Designing a minibinder against the phosphatase KdsC

The target is 3-deoxy-D-manno-octulosonate 8-phosphate phosphatase, KdsC. The site comprises a helix, a neighboring strand and their surrounding loops.

Target sequence: MSVNDLPADIHERAARVRLAVFDVDGVLTDGRLWFAEDGRELKAFYVHDGLGLKRLLANGIEVAIITSRISHLVTERMAELGVAHVYQGQEHKLACFEKLCHALKLDPTQACYTGDDLPDLPVMRQVGLSIAVANAHPWVSEHAHWRTERAGGAGAVREVCDLLLRAQGKAEAELKNYL

Starting binder, 63 residues: MIVYEAKSKEKAEKIVKQFQAHLERAAKRRGKTFKIKSYTIEQDPEDPSRYEVTIILEKVRKQ

Structure prediction before any mutation:
């Protein structure tokens, strides 16, 4: 769907976003847990999501990660991308989100949150734009403003990044940098 | 800035130690990436069982 075909409500919400917040497992990844034989966990990130996140940052849209798990792979990947707000081990994501908004002096209506499962709902119900990935639990999708066509770990996050840039009139300029 | 929540000071300190070890392994296997510039461990004044670990990274410069 092109930005010109977006519901006006979604376009308006996306245009206000100054902070894009993402879950990790099931959003930046496909939600599968991978264990190495030596007992270490593995994660697979999608490279298209990485560029999308970099382009948000370059256009003045802040990016944050809030996850209930702890993985140093997440820390390393986000550092590579230049994502400065990475919150791990967060048992109560809403409290974390509220502190983040306060620190950045942002109203929750200026944030979007992309999630896939029930622990994401408390935040999703507070943000100006809530997005469920294609593989999200149906109960999460039912309470989201928008649902991606792509699944987590397979381009859902890139789709969100592109949506925000298009809604804010930034997408054409970004493409021209590569033509 | 990377922030972790932990349920004890011991777990908070372990997070920092484990991440330092991870960075050292990554440097050996994939070359220099990042190092810990500084960190803090603070107890939540509203919940004494909750600790917040904040880690600041810096990119390792090529020489």
């Amino acid at each position: 769907m092109s930005v010109n075909d977006l519901p006006a409500d979604i376009h308006e919400r996306a245009a206000r976003v100054r902070l894009a917040v993402f879950d990790v497992d099931g959003v930046l990844t496909d939600g599968r847990l991978w264990f190495a034989e030596d007992g270490r966990e593995l994660k697979a990130f999608y490279v298209h999501d990485g560029l999308g996140l970099k382009r948000l940052l370059a256009n003045g849209i802040e990016v944050a990660i809030i996850t209930s798990r702890i993985s140093h792979l997440v820390t390393e990947r986000m550092a590579e991308l230049g994502v400065a707000h990475v919150y791990q081990g967060q048992e109560h994501k809403l409290a974390c989100f509220e502190k983040l908004c306060h620190a950045l002096k942002l109203d929750p209506t200026q944030a979007c949150y992309t999630g896939d499962d029930l622990p994401d709902l408390p935040v999703m119900r507070q943000v100006g734009l809530s997005i469920a990935v294609a593989n999200a639990h149906p109960w999460v999708s039912e309470h989201a403003h928008w649902r991606t066509e792509r699944a987590g770990g397979a381009g859902a996050v890139r789709e969100v990044c592109d949506l925000l840039l298009r809604a804010q009139g930034k997408a054409e300029a970004e493409l021209k940098n590569y033509l | 800035m990377i922030v972790y929540e932990a349920k004890s000071k011991e777990k908070a300190e372990k997070i920092v130690k484990q991440f330092q070890a991870h960075l050292e392994r990554a440097a050996k296997r994939r070359g220099k990436t990042f190092k810990i510039k500084s960190y803090t461990i603070e107890q939540d004044p509203e919940d004494p069982s909750r600790y917040e670990v904040t880690i600041i990274l810096e990119k390792v410069r090529k020489q």

All structures and binding outcomes here come from computation, not measurement. Each variant makes swaps in the template, the best binder so far, and is compared with it.

Q: Which direction does predicted binding move with Phe19Tyr/Arg50Glu?

A: Downward. The swaps add a hydroxyl to the binder's helix and reverse a loop charge. Neither template nor variant docks reliably in the models, so contacts cannot explain the decline.

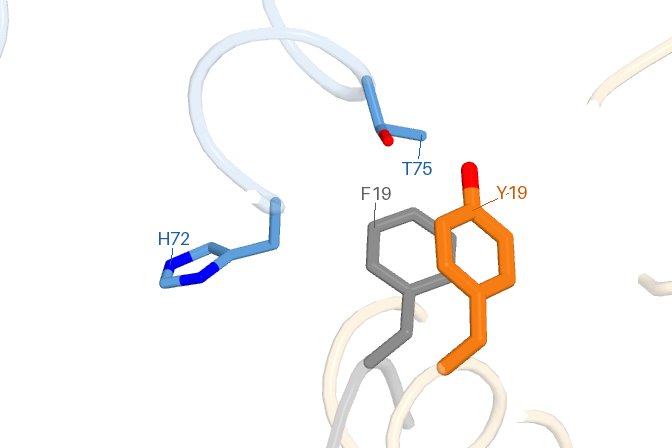
Phe19Tyr with target His72 and Thr75, showing the old side chain in gray, the new in orange and target residues in blue. Here and below, any dashes link polar atoms that lie close in one sampled model; the text follows the consensus of the predictions, so the two can differ.

Q: Can you tell me how modelled binding shifts, if at all, with Tyr4Phe/Ala26Val?

A: It hardly shifts. The binder's first strand loses a hydroxyl and its helix gains bulk, but its placement remains uncertain. The template stays.

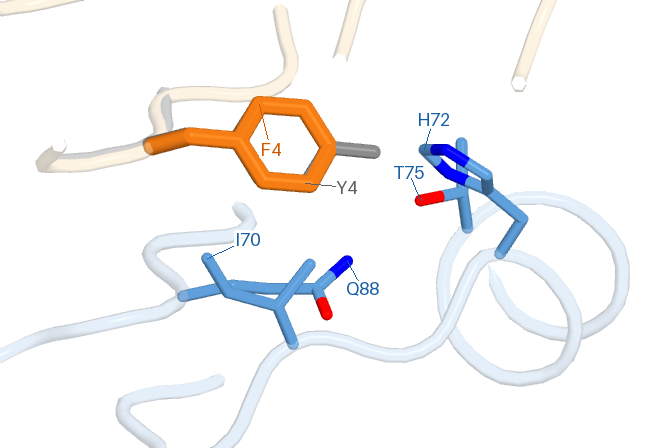
Tyr4Phe with target Ile70, His72, Thr75 and Gln88.

Q: Is Val3Thr/Lys7Glu/Arg25Lys/Leu57Lys a predicted gain, a loss or neutral?

A: A loss. Two hydrophobic strand residues turn polar, a loop charge flips and the helix trades one positive residue for another. Without a dependable pose, the cause is unclear.

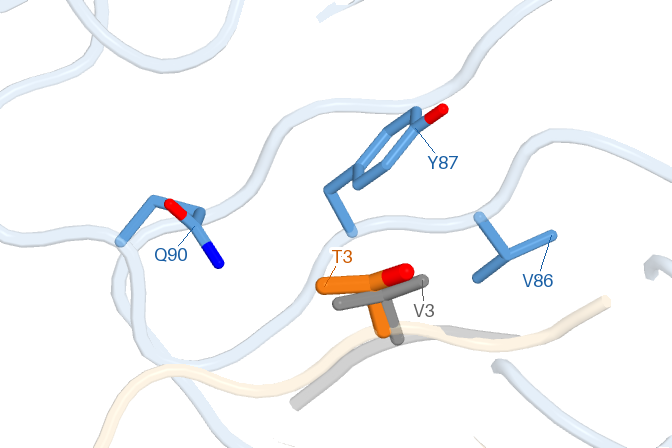
Val3Thr with target Val86, Tyr87 and Gln90.

Q: Could Lys7Tyr/Asp44Asn cost the binder some of its predicted grip?

A: No, it stays about as before. Removing these two loop charges leaves the binder with no settled position, and the template is kept.

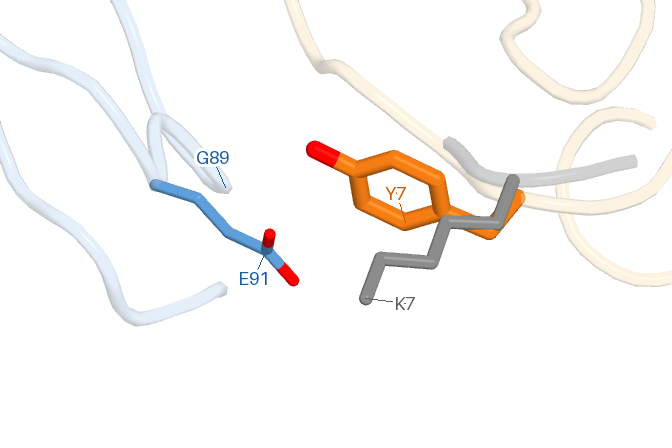
Lys7Tyr with target Gly89 and Glu91.

Q: What is the expected binding outcome of Gln18Asn/Arg50Lys?

A: Probably little change. Where no contacts could be assigned before, the binder's Asn18 now grazes target His72 and its Lys50 grazes target His92. These conservative swaps are not carried forward.

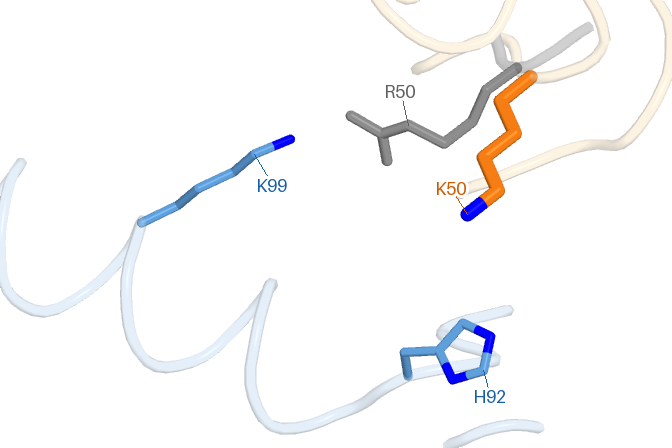
Arg50Lys with target His92 and Lys99.

Q: Is Val3Leu/Lys7Asp/Ala26Asn/Phe34Trp a help, a hindrance or neither for predicted binding?

A: A hindrance. Two strand residues grow, a loop charge reverses and a helix residue turns polar. Docking remains too uncertain to say why the variant suffers.

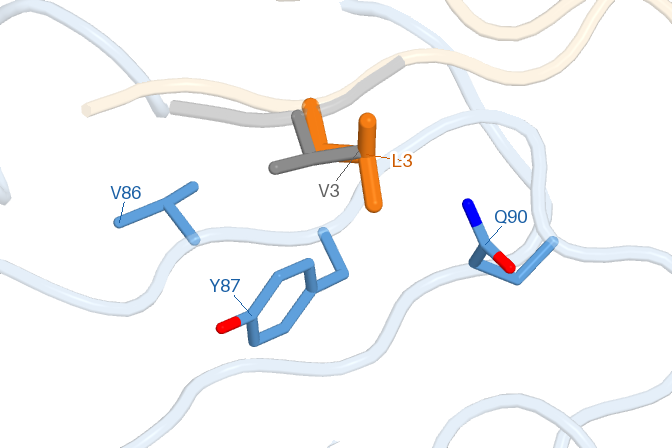
Val3Leu with target Val86, Tyr87 and Gln90.

Q: Which way does computed binding move with Gln18Glu/Phe19Leu?

A: Sharply upward, making this the new template. The binder now has a defined pose. Its helix residue Leu19 nestles against target His72 and Thr75 and hydrogen-bonds to His72 through its backbone, while Glu18 only brushes His72. Leucine may fit where a rigid aromatic ring does not, though the two swaps are not tested separately.

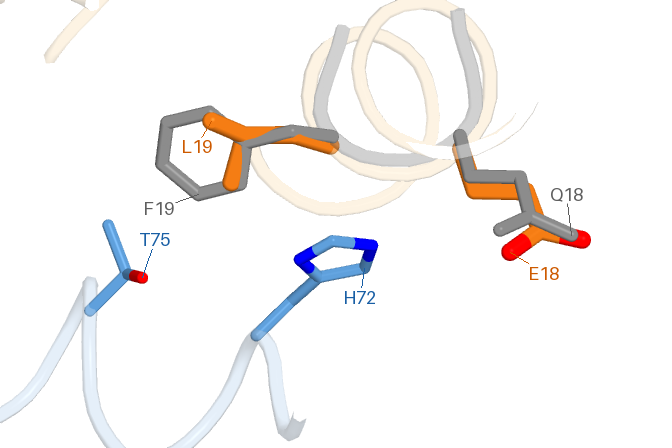
Phe19Leu and Gln18Glu with target His72 and Thr75.

Q: How does predicted binding shift, if at all, with Met1Phe/Tyr4Trp/Ile15Leu/Glu18Lys?

A: It shifts steeply downward. The binder's Tyr4 hydrogen-bonds to target His72 and Thr75. Tryptophan keeps its packing against target Ile70, His72 and Gln88 but loses both bonds, plausibly for lack of the hydroxyl. The binder's first two residues also stop packing against target Tyr87 and Val86. In the helix, Leu15 leans on target Ile70, and position 18 remains marginal.

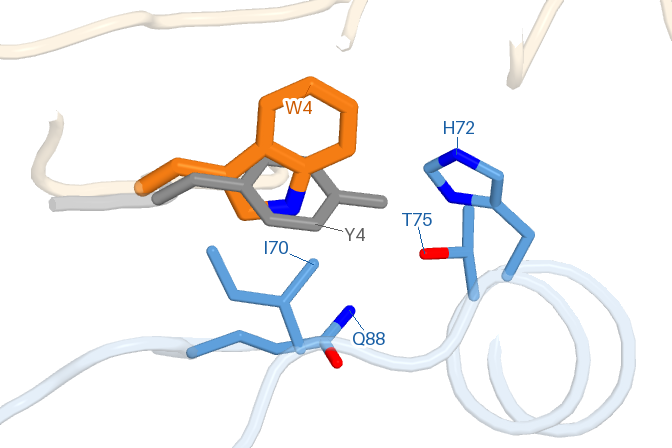
Tyr4Trp with target Ile70, His72, Thr75 and Gln88.

Q: How would you label Glu5Asn/Arg30Met for modelled binding: gain, loss or neutral?

A: Gain, and it becomes the template. The binder's Asn5 keeps the backbone pairing with target Gln88 but gives up packing on Gln90. Its Met30 trades arginine's salt bridge to target Glu76 for packing against Glu76 and Glu80. Binder Arg29 takes over the bridge, and the backbone of binder Ile15 gains a bond to target His72. The helix may thus gain packing without sacrificing its charge pair.

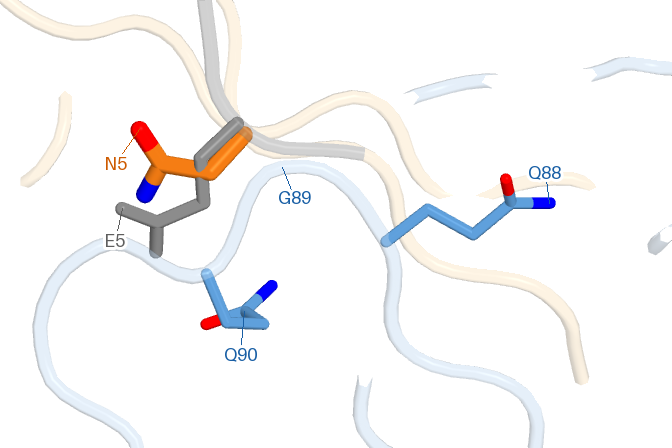
Glu5Asn with target Gln88, Gly89 and Gln90.

Q: Could Met1Pro/Pro45Glu/Glu46Ser/Arg61Glu loosen the predicted grip?

A: No, the grip tightens, giving a new template. The binder's Pro1 keeps a backbone bond to target Val86 but loses methionine's bond to Ala84 and its packing on Tyr87. None of the three new loop residues touches the target steadily. Binder Lys32 gains a hydrogen bond to the backbone of target Glu80, which may help, but the contacts leave the improvement largely unexplained.

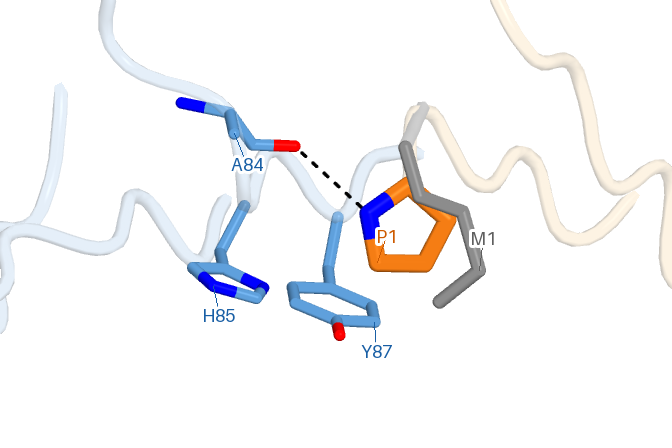
Met1Pro with target Ala84, His85 and Tyr87.

Q: What binding outcome is expected from Tyr4Trp/Ile15Leu/Leu19Tyr/Phe34Tyr?

A: Probably much weaker binding. The binder no longer docks reliably. In the template, its positions 4, 15 and 19 all bond to target His72, and its Phe34 rests on target Ala79. Larger rings at 4 and 19 may crowd the histidine, though no single swap can be blamed.

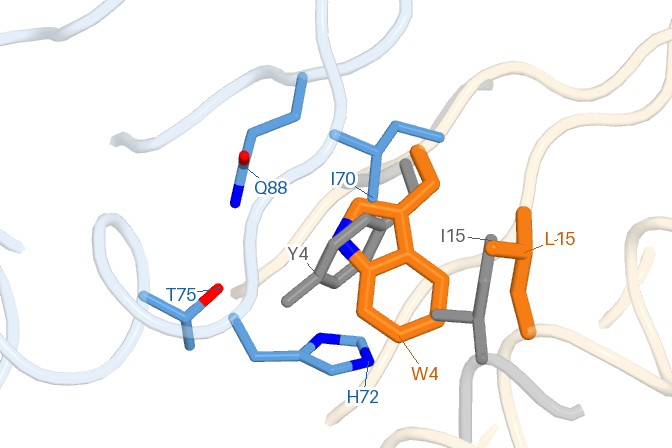
Tyr4Trp and Ile15Leu with target Ile70, His72, Thr75 and Gln88.

Q: What is your verdict on Pro1Asn/His22Tyr/Glu52Leu/Leu57Tyr for predicted binding?

A: A large hindrance, despite new contacts. The binder's Asn1 adds a backbone bond to target Ala84, its Tyr22 keeps histidine's contacts and adds packing on target Glu76, and its Tyr57 presses on target Ala79. Position 52 loses only a faint touch with target Lys99. However, binder Ile15 and Leu19 lose their bonds to target His72, and binder Lys32 its bond to target Glu80, suggesting that the added bulk displaces the helix.

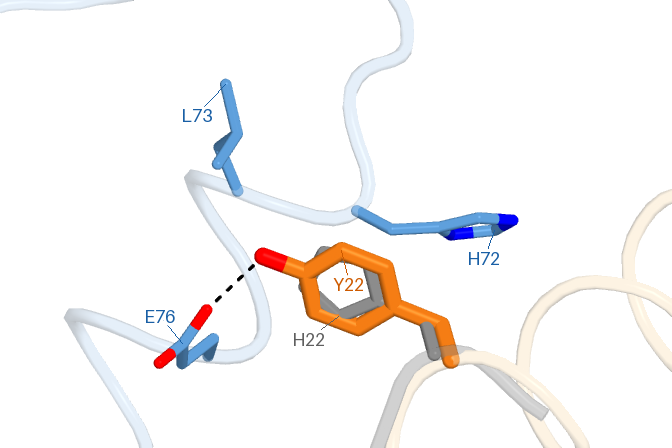
His22Tyr with target His72, Leu73 and Glu76.

Q: In which direction does Ile15Gln/Met30Arg move computed binding?

A: Downward. The binder's Gln15 packs against target Ile70 but lacks the backbone bond to His72. Its Arg30 reclaims the salt bridge to target Glu76 in place of methionine's packing, while binder Arg29 and Ala26 lose hold of Glu76, and Lys32 its bond to target Glu80. The two arginines may compete for one partner, and modest new packing elsewhere apparently does not compensate.

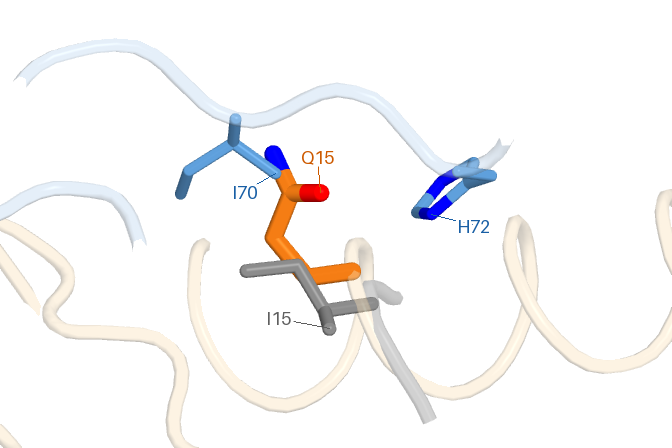
Ile15Gln with target Ile70 and His72.

Q: Can you say how predicted binding responds to Ile15Gln/Phe34His?

A: It falls steeply. The binder's Gln15 again lacks the bond to target His72. Its His34 still covers target Ala79, but a polar ring may suit that methyl group less well. Binder Met30 slips off target Glu76 and the Lys32 bond disappears, although binder Asn5 and Glu18 gain contacts.

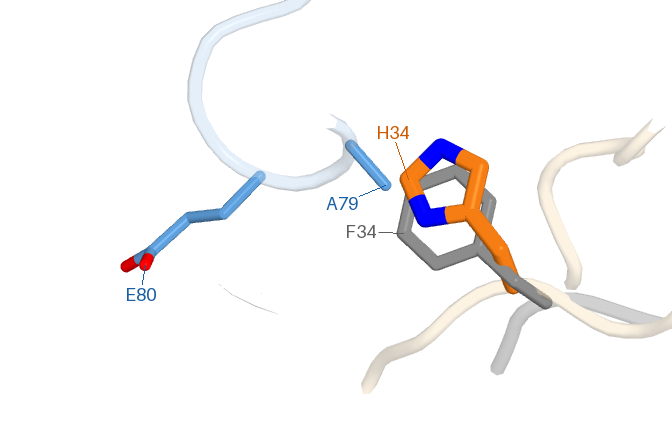
Phe34His with target Ala79 and Glu80.

Q: Is Val3Ile/Tyr4Phe/Ile15Leu/Leu19Val a gain, a loss or neutral for modelled binding?

A: A large loss. The binder's Ile3 preserves the strand pairing, but Phe4, lacking a hydroxyl, cannot bond to target His72 or Thr75. Binder Leu15 and the shorter Val19 also let go of His72, packing on target Ile70 and Thr75 respectively. New polar links from binder Glu18 and Arg25 do not seem to make up for this.

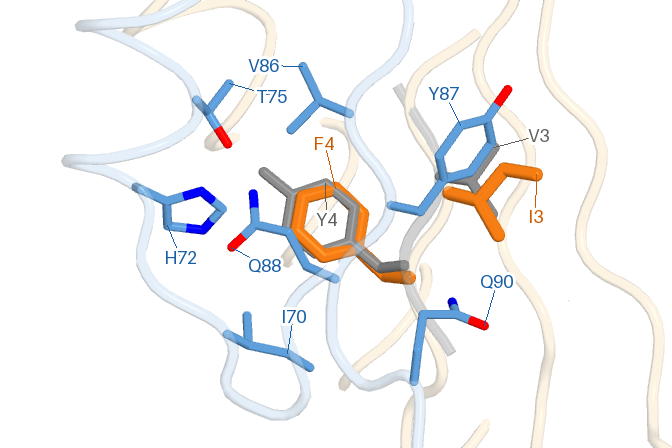
Tyr4Phe and Val3Ile with target Ile70, His72, Thr75, Val86, Tyr87, Gln88 and Gln90.

The best design combines Gln18Glu/Phe19Leu, Glu5Asn/Arg30Met and Met1Pro/Pro45Glu/Glu46Ser/Arg61Glu. It has a confidently modelled interface and is predicted to bind far better than the start.

Final binder: PIVYNAKSKEKAEKIVKELQAHLERAAKRMGKTFKIKSYTIEQDESDPSRYEVTIILEKVEKQ

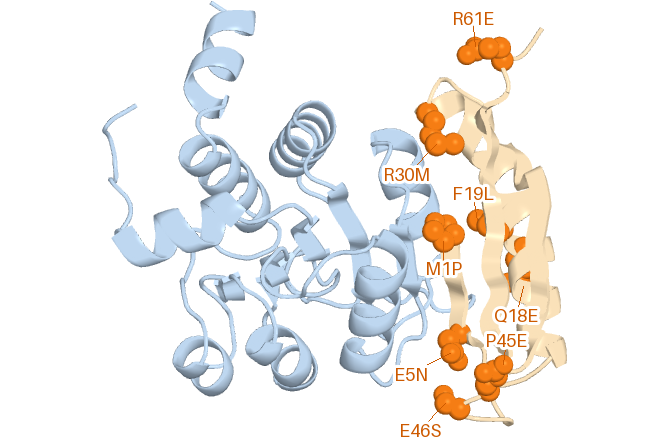
The final complex, with the target pale blue, the binder pale orange and side chains that differ from the start as orange spheres.

The predictions favor a binder strand whose positions 1, 3 and 5 pair through the backbone with target Val86 and Gln88, with hydrophobic Ile2 and Val3 packing alongside. Around target His72 and Thr75, they favor a hydroxyl-bearing tyrosine at binder position 4, aliphatic Ile15 and Leu19, and a compact, hydrogen-bonding His22.

Farther along, the favored binder pairs Arg29 with target Glu76, lays uncharged Met30 against target Glu76 and Glu80, and reaches the Glu80 backbone with Lys32. Its nonpolar Phe34 covers target Ala79, and its Arg50 forms a salt bridge with target Glu91.

Since swaps always come in groups, the cautions are inferences: avoid replacing Tyr4 or Ile15, putting an aromatic or shorter side chain at 19, or adding bulk that could pull the binder's helix away from target His72.